# Designing a minibinder for an Aeromicrobium nuclease-related domain-containing protein

Target sequence: MRAPLAPSARAFMVGAEGEQLIADQVVRATVGRGFWMFNRSLGRRAGDIDVLGVLDSGIWIVDAKHYRGRQVTVKDDIIVVGSRRRPGLTESMWRQISAVTAAVPGVPVHPAICIVGGRVPADGARAEGIVVTDVEGLTRAMSIGGPIDEATRGEIVQRLAAALPAAA

Starting binder: MEKEELIKKLMELIAALQISPVNFHKKYDKSDDDEEKKKFKKMKKVFVKILEDVQDLMFKLAREQ

The predicted pose of the binder on its target:
Amino acid sequence: MRAPLAPSARAFMVGAEGEQLIADQVVRATVGRGFWMFNRSLGRRAGDIDVLGVLDSGIWIVDAKHYRGRQVTVKDDIIVVGSRRRPGLTESMWRQISAVTAAVPGVPVHPAICIVGGRVPADGARAEGIVVTDVEGLTRAMSIGGPIDEATRGEIVQRLAAALPAAA
Amino acid sequence: MEKEELIKKLMELIAALQISPVNFHKKYDKSDDDEEKKKFKKMKKVFVKILEDVQDLMFKLAREQ
């Protein structure tokens, strides 16, 4: 018989499972088309990027958010979780978009907030140009093809790795 | 033109268009003046809406196979 985990420890474990689920899905969806980077640092006070995917369609920035049992909506470009407005989600993503764009100018950037365990809008709403979706919606979006060849994707990965080191 | 080539051109357009909202976001982030912040946020919103429309067209084309 195991002792129950403290609430904060349980929340942390759920977060790790969500990132693993997204990693598994993106690998399957992009076999032969993608390079994947996880846990990239923006600097000590700027936060981390959960998932970067370098696909033939460009650079995907994915931020996983766990809102177990919660309804997530977008109203007037603001993400709402249950009844609570969460403007920090898009603010954080725009810092990530800015860092990625600076590291690799001239490559399209596709930002997504991927909701794990919560309910999303039916048709994959957007907030400030950021797709708000679940794993299934993200996988569908990432299956779109694009013109960026493997050699160019390798160069993009090198630039991103140099500019955005792995988080400690 | 072929669907693949149109998607390629839309991706090139996204890459070009995204520069403006990134620049306005940087100006917004750096500013200490409330009126400047409002201006930069409004400008960013205009370009973000254009990006959304191009992305919507691209995804719609990809789904319609």

All structures and binding effects here are predicted by computer, not measured in a lab.

## The Trp94 patch and the binder's tail

My guess from the model is that P21W leaves binding about unchanged. Binder Pro21, in helix 1, rests against target Trp94, and the much larger tryptophan finds no additional partner. Some contacts shift elsewhere, but the starting design remains the incumbent.

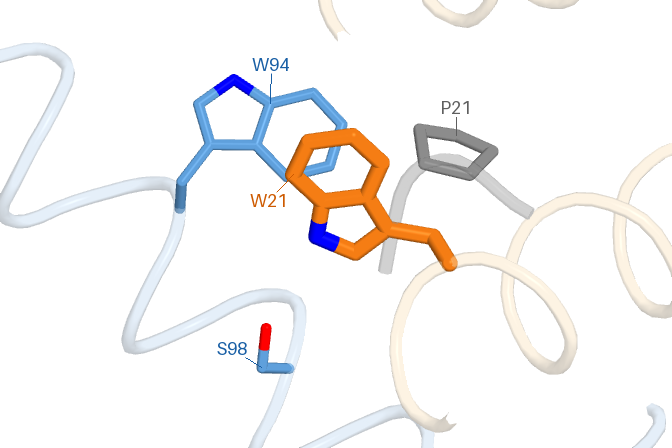
P21W beside target Trp94 and Ser98, with the old side chain gray, the new one orange and target residues blue. Dashes in these pictures mark polar contacts in a single prediction; a bond that most other predictions lack is treated as absent in the text.

In the Q65L variant, the interaction with the target is predicted to strengthen. Neither glutamine nor leucine at the binder's C-terminus touches the target steadily, so direct contacts don't explain it. Farther away, binder Glu52 sheds an unfavorable approach to target Asp77 but also a backbone hydrogen bond to target Arg126. Q65L is carried forward.

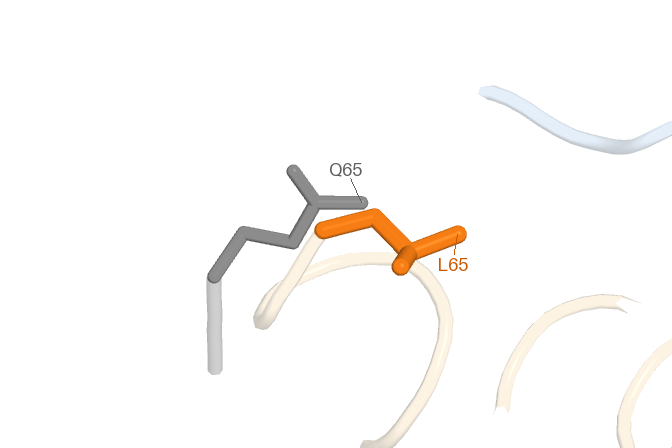
Q65L, with the old binder overlaid on the new pose and no target residue close enough to draw.

Here's the deal with F47Y plus A62K, both in helix 2: the design is predicted to bind worse. Binder position 47 has no steady target contact with either ring. Binder Ala62 only grazes target Ile144 and Gly145, whereas lysine lies against both. This design alone cannot say which substitution is responsible.

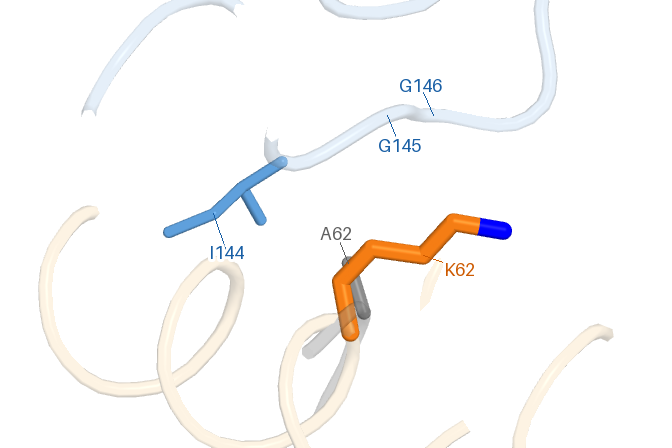
A62K from the double substitution, with target Ile144, Gly145 and Gly146.

The A62K variant by itself shows poorer predicted binding, so F47Y isn't needed for a loss. Lysine again turns a glancing touch into packing on target Ile144 and Gly145. Plausibly, a long, charged side chain pays for losing water and mobility here, with no acidic partner to compensate.

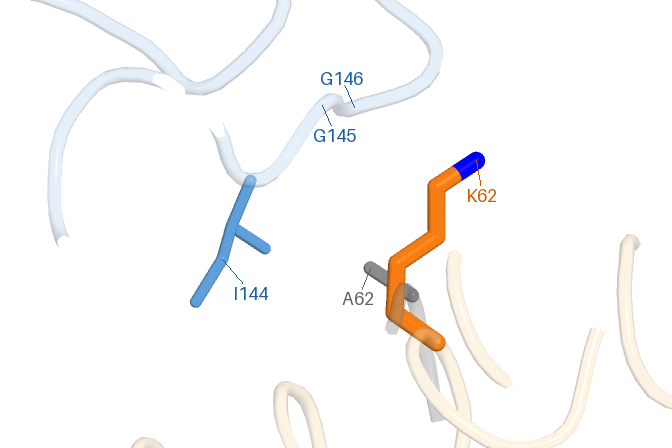
A62K alone, beside target Ile144, Gly145 and Gly146.

## Around Trp94 and Arg95

For V48I, predicted affinity comes out about level. Valine and isoleucine at this helix 2 position both pack against target Trp94 and Glu128. The extra carbon seems to fit without reaching anything new, and the incumbent keeps valine.

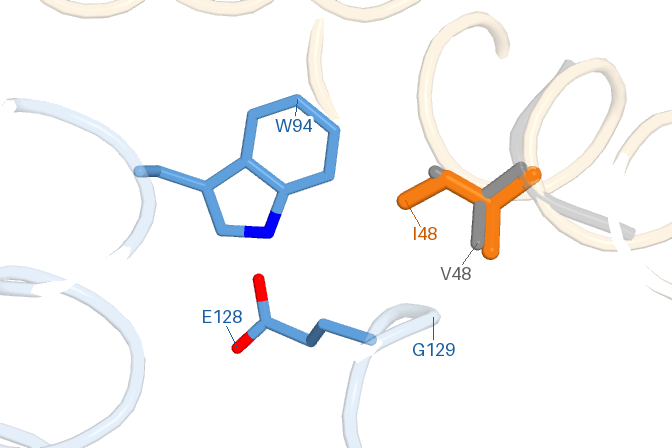
V48I with target Trp94, Glu128 and Gly129.

Going by the model, I expect D29P to weaken binding. Binder Asp29, in helix 1, forms a salt bridge with target Arg95, while proline makes no steady contact. Losing the charge pair is a likely cause, though proline also lacks the backbone NH that helps hold a helix together.

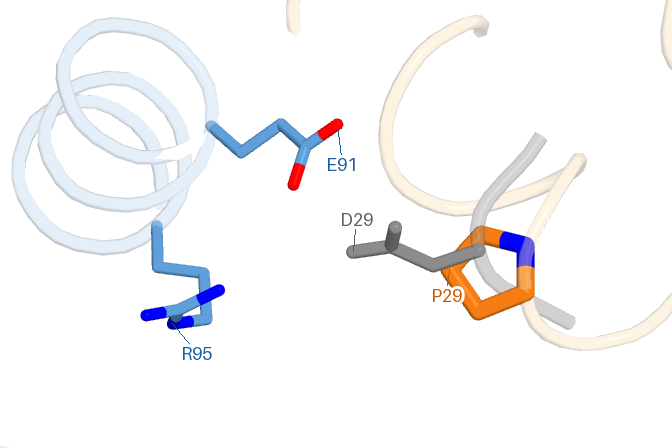
D29P near target Glu91 and Arg95.

With F24Y and H25W together, the modelled interaction gets stronger. Binder position 24 stays off the target with either side chain. Its helix 1 neighbor His25 touches target Trp94, and tryptophan extends that contact to Arg95 and Ser98. A broad ring suits an aromatic neighbor and arginine's flat side chain, making Trp25 the tempting explanation, but neither substitution is tested alone. Both enter the incumbent.

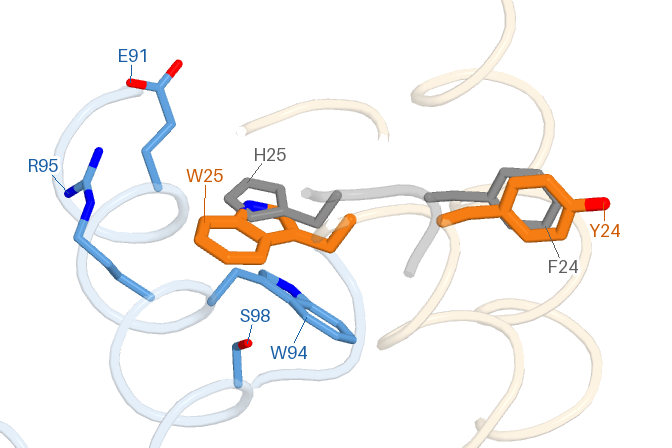
H25W and F24Y with target Glu91, Trp94, Arg95 and Ser98.

## The loops around Pro108 and Pro147

Combine K8M and A15I in helix 1, and the prediction is a worse binder. Binder Lys8 lies along target Gly146 and Pro147; methionine keeps only Pro147. At binder position 15, isoleucine adds target Gly106 to alanine's contacts with Val107 and Pro108. Its branched bulk may sit awkwardly against that loop, but the two effects can't be separated.

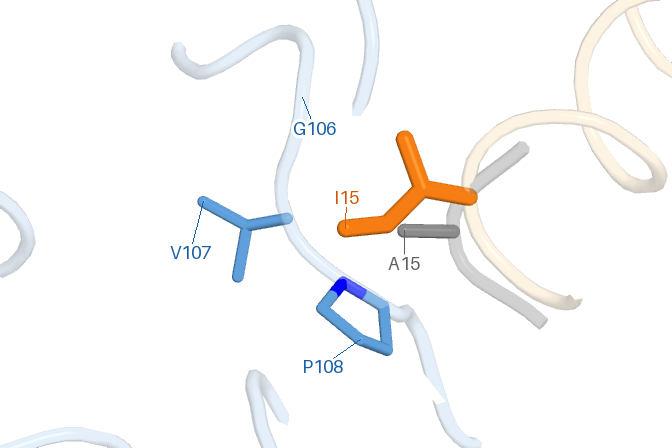
A15I beside target Gly106, Val107 and Pro108.

A62K, now on the incumbent carrying Tyr24 and Trp25, shows weaker computed binding. Alanine packs on target Ile144 and lysine adds Gly145, while binder Met11 loses contact with both. Once again, the lysine touches more of the target without helping.

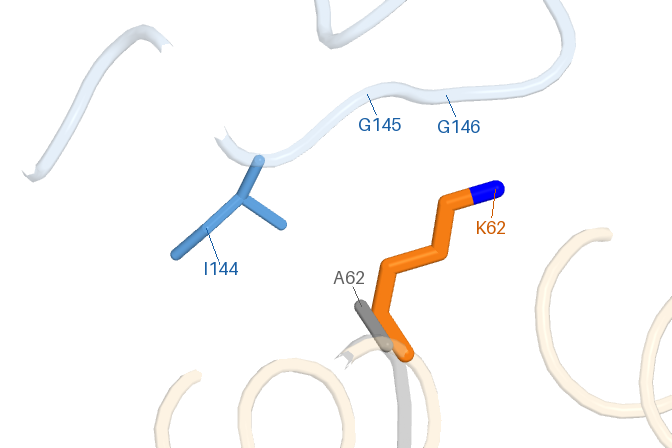
A62K with target Ile144, Gly145 and Gly146, the old binder overlaid on the new pose.

## Near Glu91

K41R gives roughly the same predicted affinity. This helix 2 position keeps its positive charge, and neither side chain holds a steady target contact, so there is little to gain or lose. Lys41 stays.

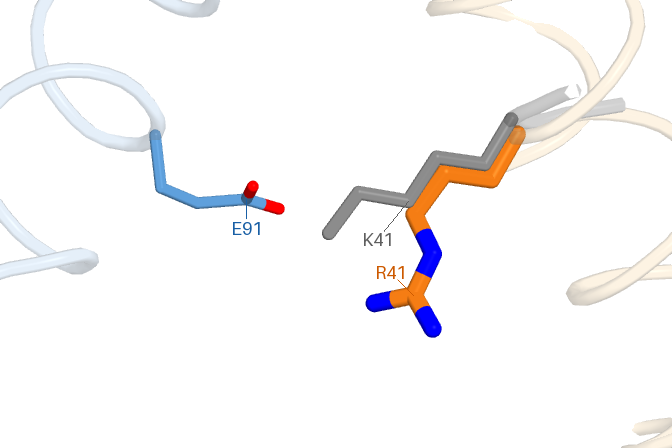
K41R and target Glu91.

My reading of the prediction is that W25Y leaves binding much as it is. Tyrosine covers the same target residues as tryptophan: Trp94, Arg95 and Ser98. Either large aromatic apparently serves, and the incumbent retains Trp25.

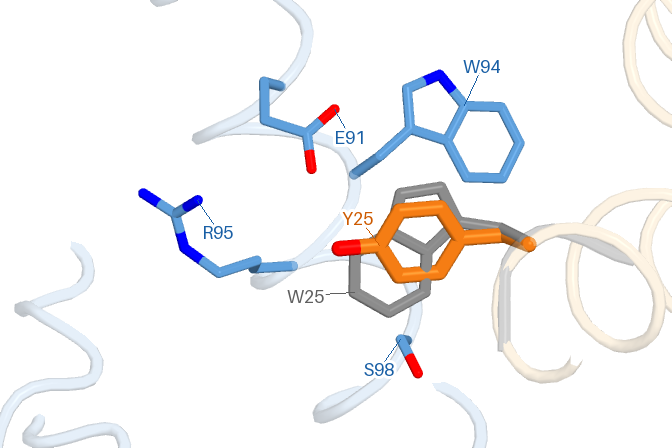
W25Y with target Glu91, Trp94, Arg95 and Ser98.

## Helix 1 anchors and the Arg126 to Gly129 stretch

In the design with M11K and Y28F, the predicted interaction is far weaker. Binder Met11 had nestled among target Ser57 and the stretch from Ile144 to Pro147, while binder Tyr28 only brushed target Glu91. The variant can't be placed reliably, so its new contacts are unknown. Putting a charge into methionine's largely nonpolar site is my main suspect, though the loss of Tyr28's hydroxyl may contribute.

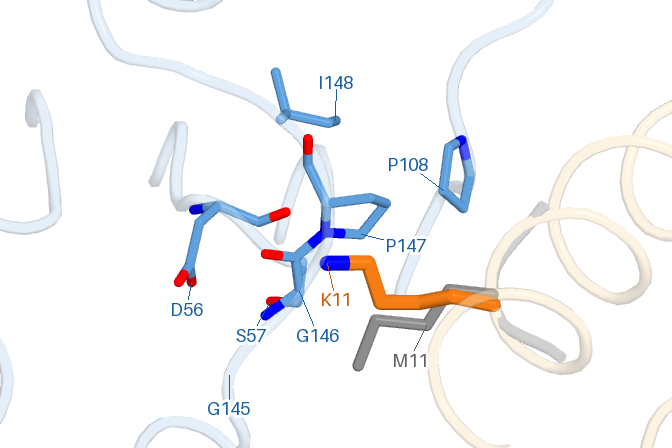
M11K overlaid on the earlier design's pose, with target Asp56, Ser57, Pro108, Gly145, Gly146, Pro147 and Ile148.

The story with E52I is that it should bind about the same, according to the model. Binder Glu52, in helix 2, packs on target Arg126 and Gly129 and makes backbone-mediated hydrogen bonds with both, but sits near the like charge of target Asp77. Isoleucine keeps the packing and drops both the bonds and the repulsion, which may cancel out. Glu52 stays.

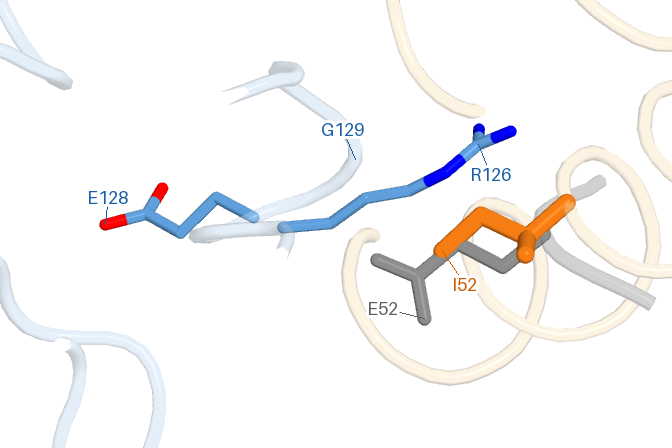
E52I with target Arg126, Glu128 and Gly129.

The design pairing K8L with K44Y shows much poorer predicted binding. At binder position 8, leucine keeps lysine's contacts with target Gly146 and Pro147. In helix 2, Lys44 packs on target Trp94 and forms a salt bridge with Glu128; tyrosine leaves Trp94 and offers Glu128 packing and a neutral hydrogen bond. That looks costly, but the other design lacking Lys8 also fares worse, so blame remains unresolved.

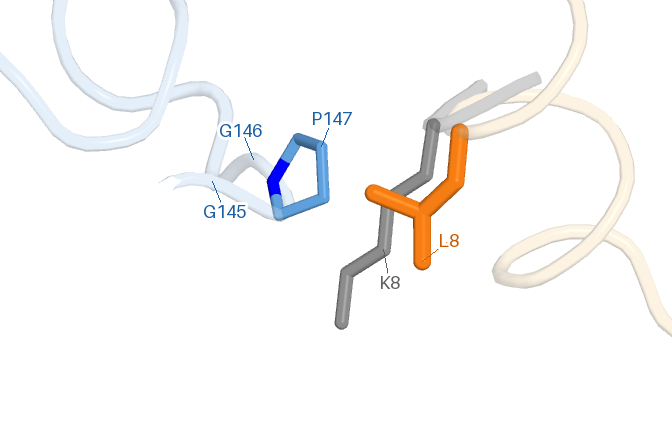
K8L beside target Gly145, Gly146 and Pro147.

E52Y brings a large drop in predicted affinity. Tyrosine still packs on target Arg126 and Gly129 and reaches Pro111, but loses glutamate's hydrogen bonds. Isoleucine gives those up without penalty, so the likelier problem is fitting a big, rigid ring here.

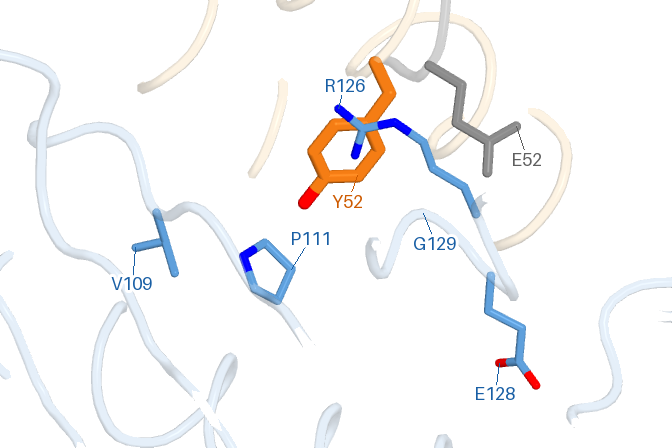
E52Y with target Val109, Pro111, Arg126, Glu128 and Gly129.

I'd expect E52D, on these calculations, to leave binding about unchanged. The shorter acid lets go of target Gly129, no longer crowds Asp77, and gains a salt bridge with Arg126. Meanwhile binder Lys49 loses its own bridge to target Asp77. The trade seems even, and the incumbent stands.

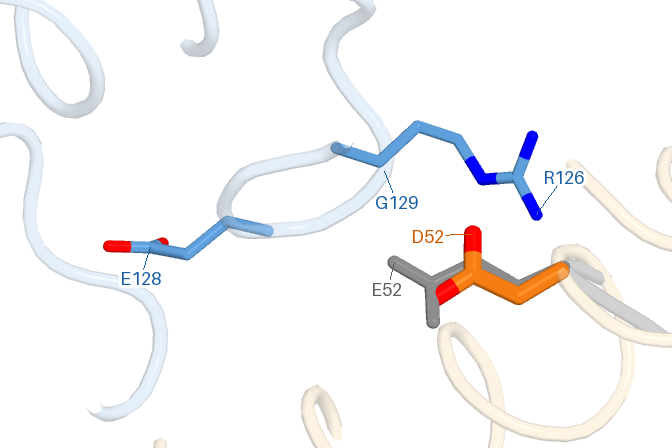
E52D with target Arg126, Glu128 and Gly129.

## Helix 1 against Trp94

In the P21A variant, the computed interaction is strengthened. Alanine packs on target Trp94 just as proline does, and it restores a backbone NH within helix 1, which may let the helix settle better. Tryptophan restores that NH too without an earlier gain, so small size may also matter. Binder Ile7 now reaches target Pro147, and binder Met11 shifts toward target Pro108 and Ile148, although the same Met11 shift appears in poorer designs. P21A is kept.

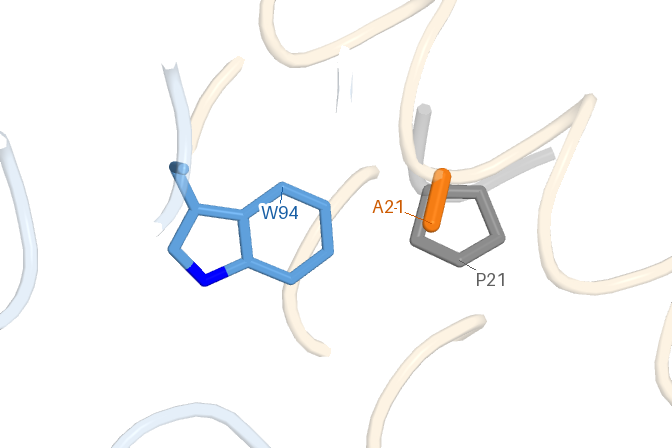
P21A against target Trp94.

## What this target wants

The best design carries P21A, F24Y, H25W and Q65L. It has a confidently modelled interface and is predicted to bind far better than the start.

Final binder: MEKEELIKKLMELIAALQISAVNYWKKYDKSDDDEEKKKFKKMKKVFVKILEDVQDLMFKLAREL

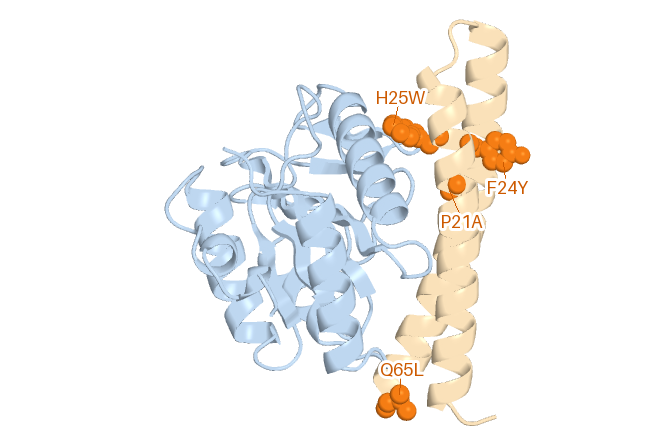
The final complex, with the target pale blue, the binder pale orange and side chains that differ from the start as orange spheres.

Around target Trp94, the predictions favor small alanine at binder position 21, tryptophan or tyrosine at 25 (tested with Tyr24), and valine or isoleucine at 48. They also support keeping binder Met11 against the target's Pro108 and Pro147 loops and binder Lys44 paired with target Glu128, though both are only tested in double substitutions. Binder position 52 accepts glutamate, aspartate or isoleucine. Leucine is favored at 65 for reasons the contacts don't reveal.

Other modelled contacts go untested: binder Gln18 hydrogen-bonds to target Thr101 and the backbone of Val107 and Val109, binder Asp56 pairs with target Arg126, and binder Phe59 packs on target Ser57, His110 and Ile144.

The predictions disfavor proline at binder position 29, tyrosine at 52 and lysine at 62, along with the pairs K8M/A15I, M11K/Y28F and K8L/K44Y. They favor side chains matched to the local space and charge, since simply touching more of this target often brings no gain.